Design review: a minibinder for a histidine triad nucleotide-binding protein

The target is a histidine triad nucleotide-binding protein from Eubacteriales, or possibly one domain of it.

Target sequence: MTSYRIFEVDDVDCIFCKIVKGEIPSTKVYENDRVLAFKDIHPQAPVHIIVIPKEHIPDAEHINSENASILADIFLAIKEIAKLTGVNESGYRIINNCGKAAGQTVFHLHFHLLGGKSMSDSMV

Starting binder sequence: GRRRTIRRLLRVARRYFSPRIAYALVSRSAERGDPRAAAEVILQAGHFFGVPDIERLRRELEEALQ

The predicted pose of the binder on its target:
């Protein structure tokens, strides 16, 4: 069982964990006990916010019955952020990428909130 | 050794990030003597901060690990 630990990113070595701990700076938009949200450095839309659990969960495949409640906290946070940014009225897209083939490059569960522009209905 | 490898990785990070950010990226891995963890964190930062040539960064990190 020790071999599967090679696939987990230690919270000490995770850039998003470093952001949670304040070791790497970020522009925070929302924060509570379980969730942190901050602006993406290279936004793809006028509103581009990264929403993460503070707990290190590598990806959606690591959600289980014991930690799944974090998803409710994340979506409630997204609702608040959408209101704060105005995209609750104009519309937004929520994206989670799981795995390298889906474009995940930081292995800490995160959701992209995108809005503030018209977006096509293309998914890829 | 591992200290020399960590120094090479820090030099790579400093090509792409401010001295403060570069140090923050490697400090914990340097304390543990874990160059591969340091390289992984630097690569994650490259993706998140959007460095101009991510594949060049990857190659430079791989070279530093040798």

Nothing here is measured; every structure and every effect on binding is a prediction.

The first design is I21D/V41R/F49V. In the starting binder, I21 on helix 2 rests against the target's I24 and P25. On helix 3, V41 meets target D13 and K18, while F49 lies against target I24 and I41 and makes a backbone hydrogen bond to H42. With these swaps in place, the target is predicted to be engaged less well, and no reliable pose emerges. Two nonpolar contacts become charged and a ring shrinks, so any of the three could be responsible.

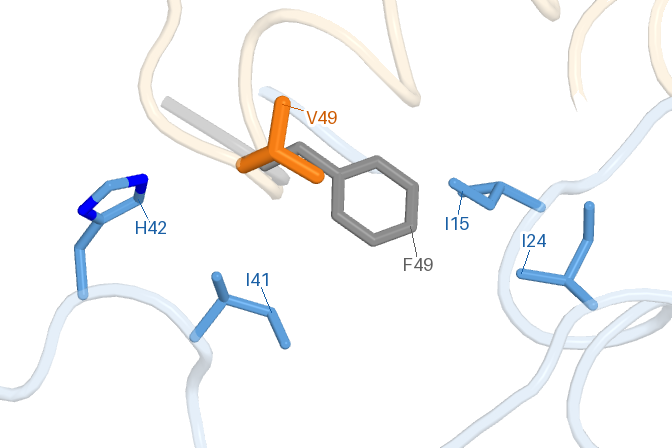
F49V, laid onto the earlier pose, near target I15, I24, I41 and H42, with the old side chain gray, the new one orange and target residues blue. Each close-up shows one of several predicted models, with close polar atoms joined by dashes; the text counts only contacts that most of the models share.

I21V/L25N/F48H/F49L also begins from the starting binder. Besides I21 and F49, it changes L25, which grazes target K18 and I24, and F48, which sits among target I15, F16, I19, F38 and I41. This form is predicted to grip less tightly, and its placement is uncertain. A smaller, more polar histidine probably suits that hydrophobic pocket poorly, though the other swaps also remove nonpolar surface.

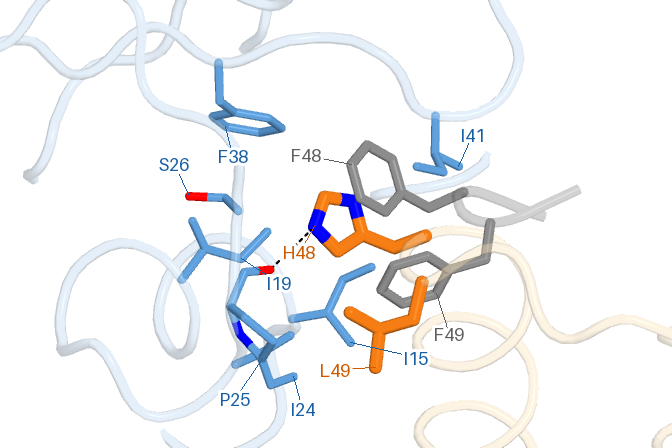
F48H and F49L with target I15, I19, I24, F38 and I41.

A39Y/E40S/L43E changes three helix 3 residues that have no lasting contact with the target. Its computed binding is stronger than that of the starting binder, and it becomes the best design so far. The new side chains make no lasting contact either, and binder S29 loses its hydrogen bond to target D13, so the contacts do not explain the gain.

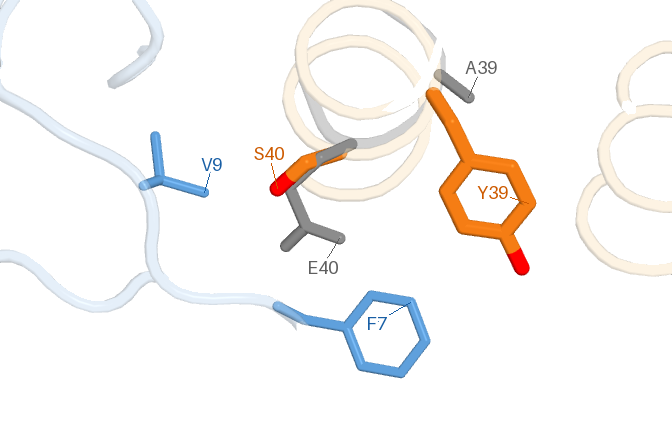
E40S and A39Y with target F7 and V9.

Next is R36Q/H47E/F49M/I54P. Binder R36 and I54 are clear of the target, H47 leans on target T105, and F49 now touches target I15 as well as its earlier partners. Binding-wise, the variant is predicted to be impaired and is set aside. E47 stays against T105 and adds a hydrogen bond to it, but M49 keeps only I41. The lost ring contacts are a plausible cost, as is a proline in helix 4.

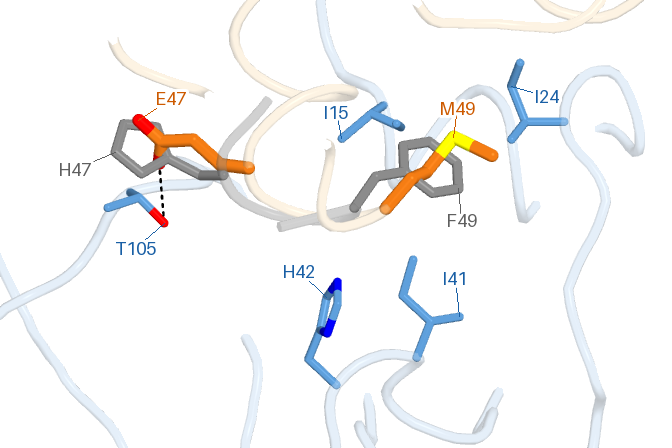
F49M and H47E with target I15, I24, I41, H42 and T105.

S29A alone changes a helix 2 serine that has no stable target contact in the best design so far. With alanine in place, modelled engagement is worse, and the serine stays. Alanine forms no stable contact either, leaving the drop unexplained.

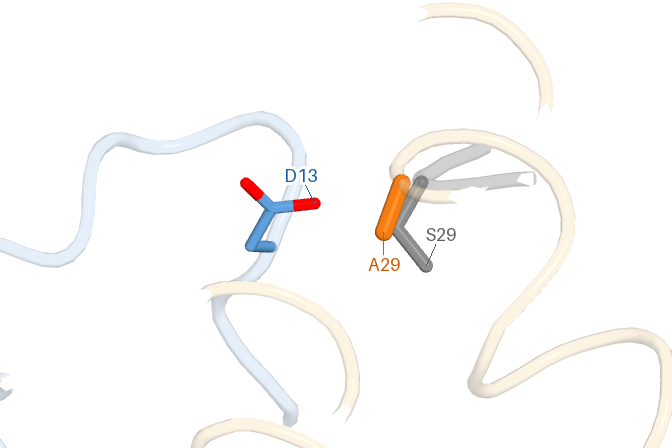
S29A beside target D13.

S29A/Q44D/H47E/F49L combines that swap with three on helix 3. Binder Q44 lies against target I15 and hydrogen-bonds to the backbone of D13 and I15, while H47 meets T105 and F49 covers I15, I24 and I41. This form is expected to grip far less tightly, with no dependable pose. Aspartate is shorter than glutamine, cannot donate its hydrogen bonds and brings negative charge near target D13. That is one likely cost among several.

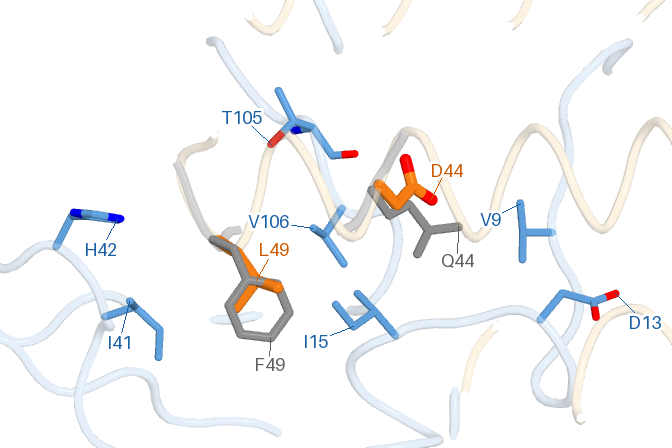
Q44D and F49L, laid onto the earlier pose, with target D13, I15, I41 and H42.

In A37S/A45V/F49S, the two binder alanines only brush target D13 and I15, respectively, and F49 is the ring against I15, I24 and I41. Predicted binding is far weaker than that of the best design so far, and the complex is poorly defined. Serine cannot replace the ring's nonpolar surface, and valine may crowd position 45, but these effects cannot be separated.

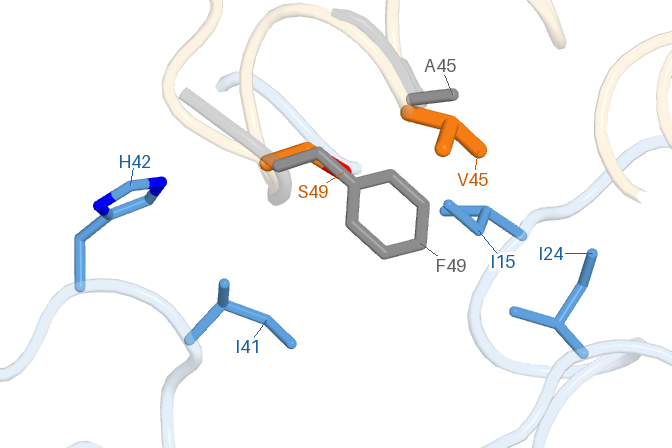
F49S and A45V, laid onto the earlier pose, with target I15, I24, I41 and H42.

R28T/V41E/Q44L/F49I alters four contacting residues. Binder R28 touches target V12 and forms a salt bridge with E23, V41 meets D13 and K18, Q44 bonds to the target backbone, and F49 covers its isoleucines. The variant's computed binding is greatly impaired, and no credible pose is found. Threonine cannot form the salt bridge and leucine cannot make side-chain hydrogen bonds, so several losses probably add up.

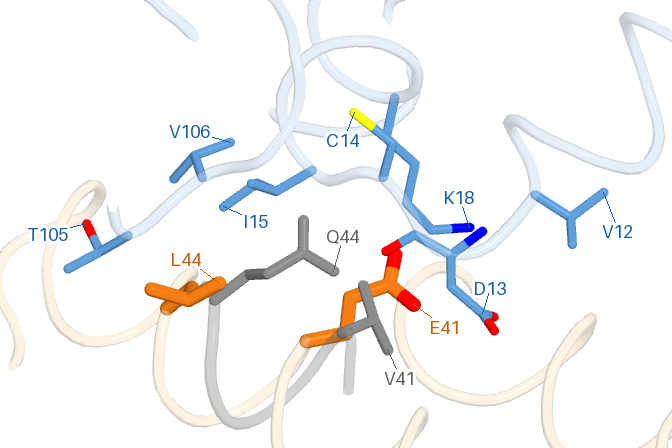
V41E and Q44L with target V12, D13, I15, K18 and V106.

S29K/Q44Y/H47S replaces the noncontacting S29, the backbone-binding Q44 and the histidine against target T105. With these swaps, the target is predicted to be engaged far less well, and the binder has no clear placement. Tyrosine may be too bulky and rigid to reproduce the glutamine's bonds, although it is not tested alone.

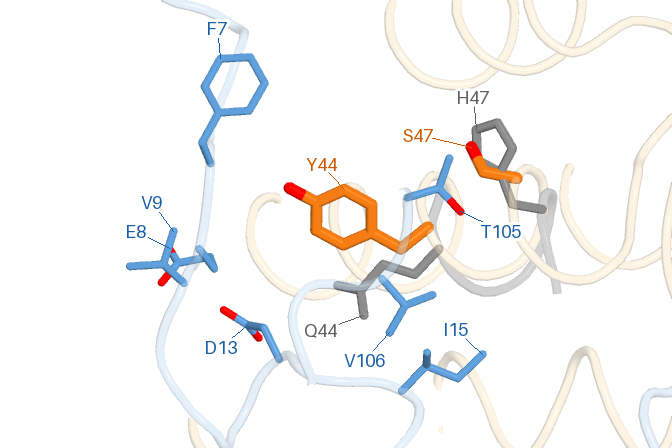
Q44Y and H47S with target F7, D13, I15, T105 and V106.

S29D/R36V/V41P/F49L changes two binder residues without lasting contacts, along with V41, against target D13 and K18, and F49, against I15, I24 and I41. The modelled grip is far looser, with no trustworthy pose. Proline could disrupt the middle of helix 3, D29 could repel target D13, and the ring at 49 is gone again.

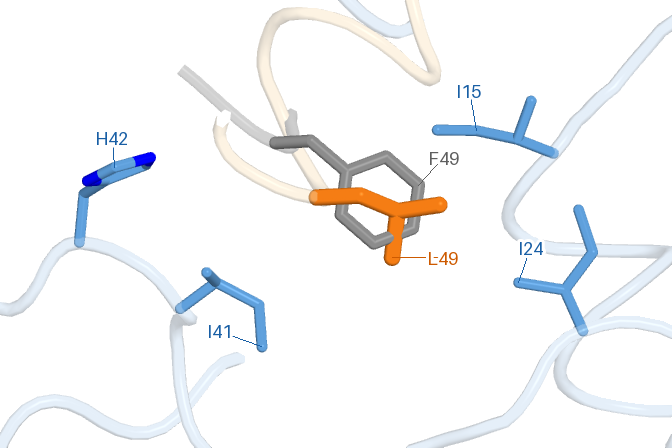
F49L with target I15, I24, I41 and H42.

F48Y adds a hydroxyl to the binder ring that sits among target I15, F16, I19, F38 and I41. Predicted binding is far stronger, and this becomes the best design so far. Tyrosine keeps the same neighbors, and binder A37 gains a contact with target V12. The pocket appears to accept the slightly longer aromatic side chain, but no hydrogen bond from the hydroxyl is seen, and the contacts do not account for so large a gain.

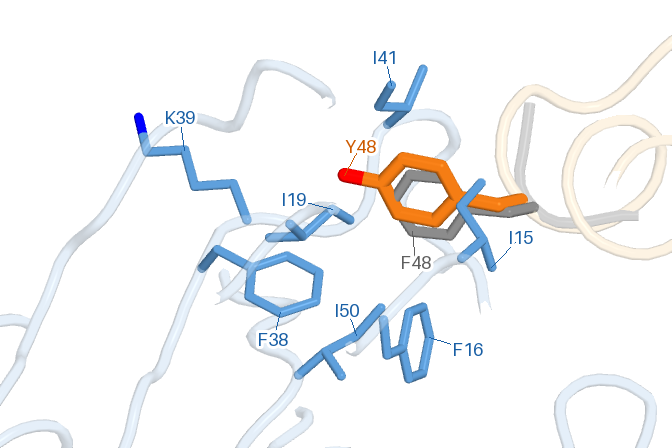
F48Y among target I15, F16, I19, F38, I41 and I50.

Q44L is then tested alone. The glutamine bonds to the backbone of target D13 and I15 and lies against I15 and V106. Binding-wise, the variant is predicted to be severely impaired, and it has no reliable pose. Leucine is similar in size but has no amide, which suggests that hydrogen bonding to the target backbone matters more here than nonpolar bulk. That also fits the designs carrying aspartate or tyrosine at 44.

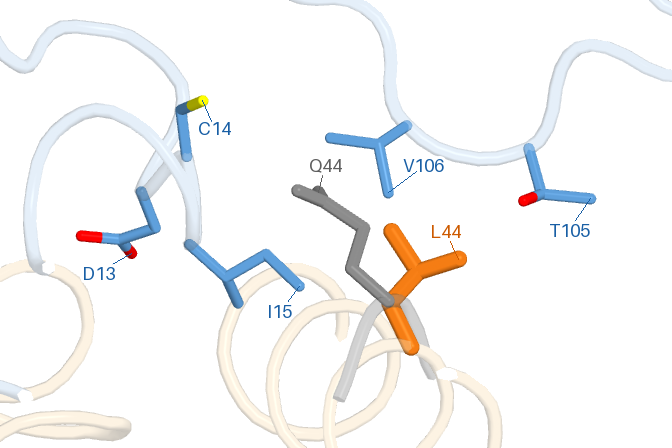
Q44L with target D13, C14, I15, T105 and V106.

R32S shortens a helix 2 arginine that, in the best design so far, forms a salt bridge with target D10 and touches V12. With serine in place, predicted engagement is worse, so arginine stays. S32 has no lasting contact, and binder L25 and A37 lose their hold on target I24 and V12, respectively. A long, positive side chain is probably needed to reach this acidic stretch.

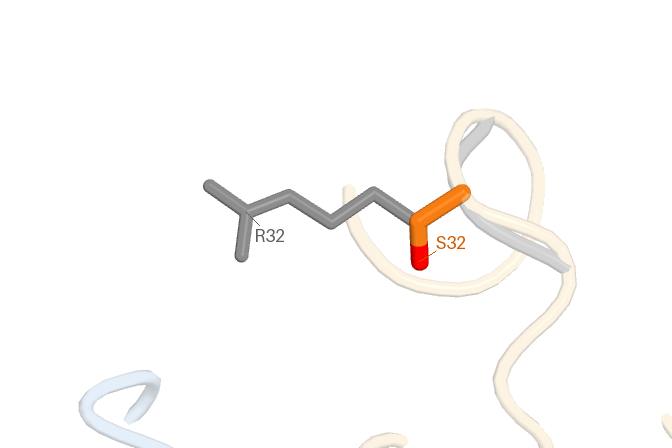
R32S, with the old binder laid onto the new pose and no target residue close enough to draw.

R28K keeps the charge of an arginine that lies against target D11 and V12, forms a salt bridge with D11 and sits near the like-charged K21. The lysine form is predicted to grip less tightly and is not kept. K28 only skims target D13, K18 and E23. Binder S29, V41 and Q44 gain contacts with target D13, C14 and F107, respectively, while L25 loses I24, and R32 and A37 lose V12. Charge alone seems insufficient; arginine's reach and broad guanidinium group probably matter.

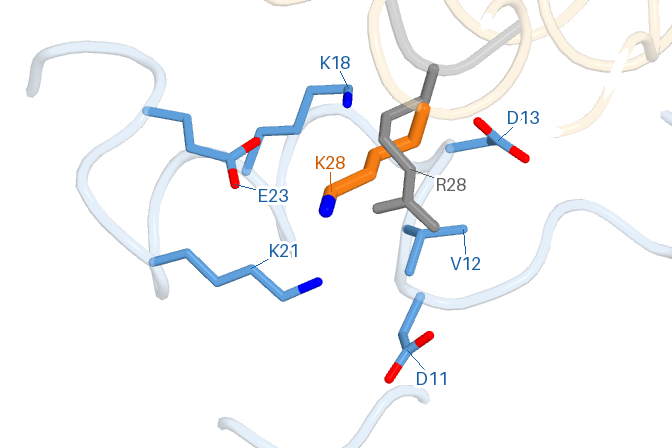
R28K with target D11, V12, D13, K18, K21 and E23.

R28W/D34L/G50N replaces that same arginine and two binder loop residues, D34 and G50, which lightly touch target V12 and H42, respectively. Computed binding is far weaker, and the binder's position is unresolved. Tryptophan gives up the salt bridge to target D11, and the other swaps may distort the loops at either end of helix 3.

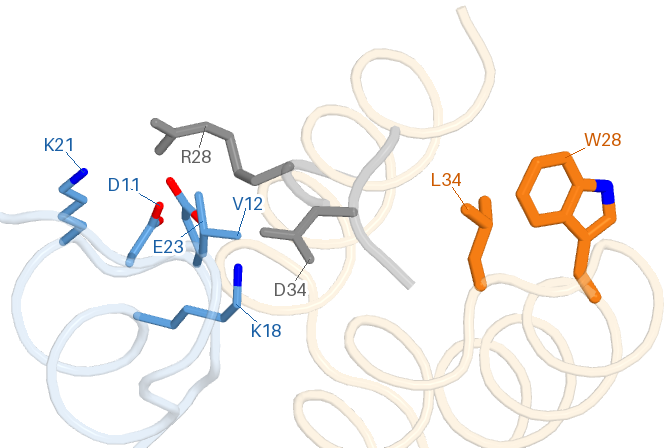
R28W and D34L, laid onto the earlier pose, with target D11, V12, K18, K21 and E23.

Q44D/H47E/Y48F/F49L changes the binder's backbone-binding glutamine, the histidine on target T105, the tyrosine in the pocket and the ring against I24 and I41. The variant is predicted to be heavily impaired, with no convincing pose. It undoes the favorable F48Y and repeats three swaps from an earlier design that fared badly, so there are several likely causes.

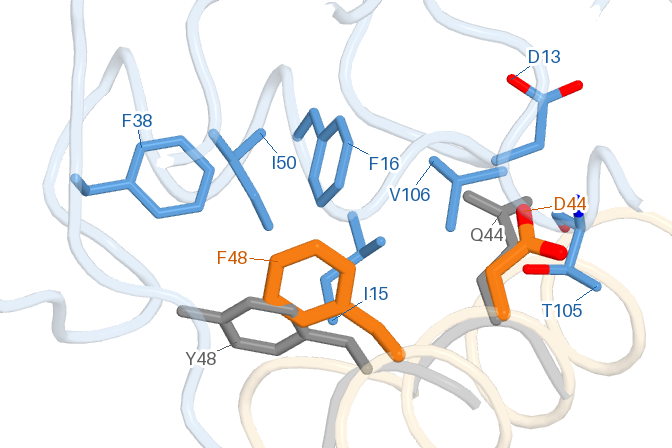
Y48F and Q44D, laid onto the earlier pose, with target D13, I15, F16, F38, I50 and V106.

Y23E/L25I/S29A/Y39A changes three residues on helix 2 and restores alanine at 39. Binder Y23 and Y39 have no lasting contacts, L25 rests on target I24, and S29 grazes V12. With these swaps in place, the target is predicted to be engaged better, giving a new best design so far. The pose shifts. Binder I25 and A29 make backbone hydrogen bonds with target K18 and D13, respectively, A39 brushes Y4, and E23 stays clear of the target. Binder R32 forms a salt bridge with D13, R36 meets F7, and S40 bonds to the F7 backbone. In exchange, binder I21 leaves I24, R28 loses its bridge to D11, and R32 leaves V12. The new seating may explain the gain, but no single swap earns the credit, and S29A alone was unfavorable in an earlier background.

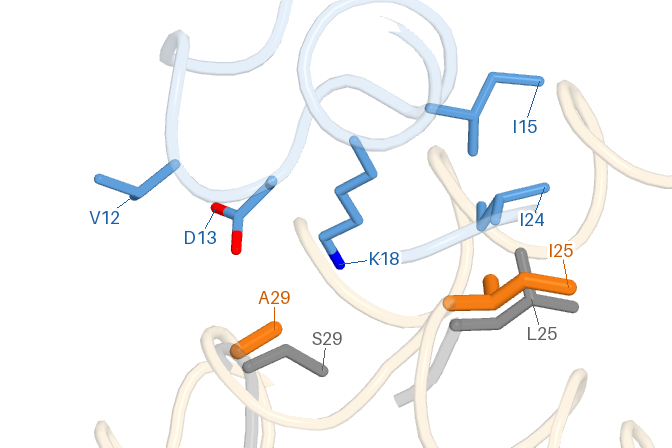
L25I and S29A with target V12, D13, I15, K18 and I24.

A45M enlarges a helix 3 alanine that now sits directly against target I15. This form is predicted to grip far less tightly, and no dependable pose remains. There is probably no room for more than a methyl group, which also fits the earlier design containing A45V.

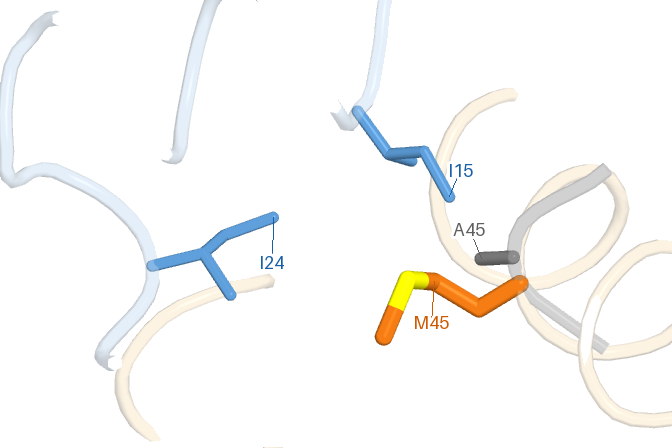
A45M with target I15 and I24.

The best design overall is therefore the Y23E/L25I/S29A/Y39A variant, which differs from the start by Y23E/L25I/S29A/E40S/L43E/F48Y. Its predicted binding is far better than that of the starting binder, and its interface is modelled with confidence.

Final binder sequence: GRRRTIRRLLRVARRYFSPRIAEAIVSRAAERGDPRAAASVIEQAGHYFGVPDIERLRRELEEALQ

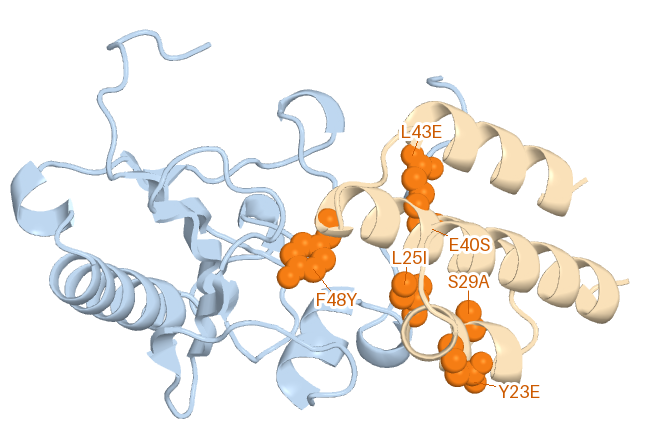
The final complex, with the target pale blue, the binder pale orange and side chains that differ from the start as orange spheres.

The predictions favor an interface built on binder helix 3. Position 48 wants an aromatic ring, tyrosine over phenylalanine, in the pocket formed by target I15, F16, I19, F38, I41 and I50. Position 44 favors glutamine, whose backbone partners move from target D13 and I15 to F7 and F107 in the final pose. Position 45 favors a small alanine against I15. Phenylalanine at 49, against target I24 and I41, looks worth keeping: every design replacing it fares worse, though it is never swapped alone. Binder H47 meets target T105, and R36, S40 and E43 extend the interface to F7 and I6, but their individual value is untested.

On helix 2, the predictions favor arginine at 28 and 32, facing the target's acidic stretch around V12, even though their partners vary with the pose. They argue against lysine at 28, serine at 32, leucine at 44 and methionine at 45, each unfavorable on its own, and less directly against small or polar replacements for the rings at 48 and 49. Both designs that improve through several swaps at once leave these key residues intact and change their surroundings.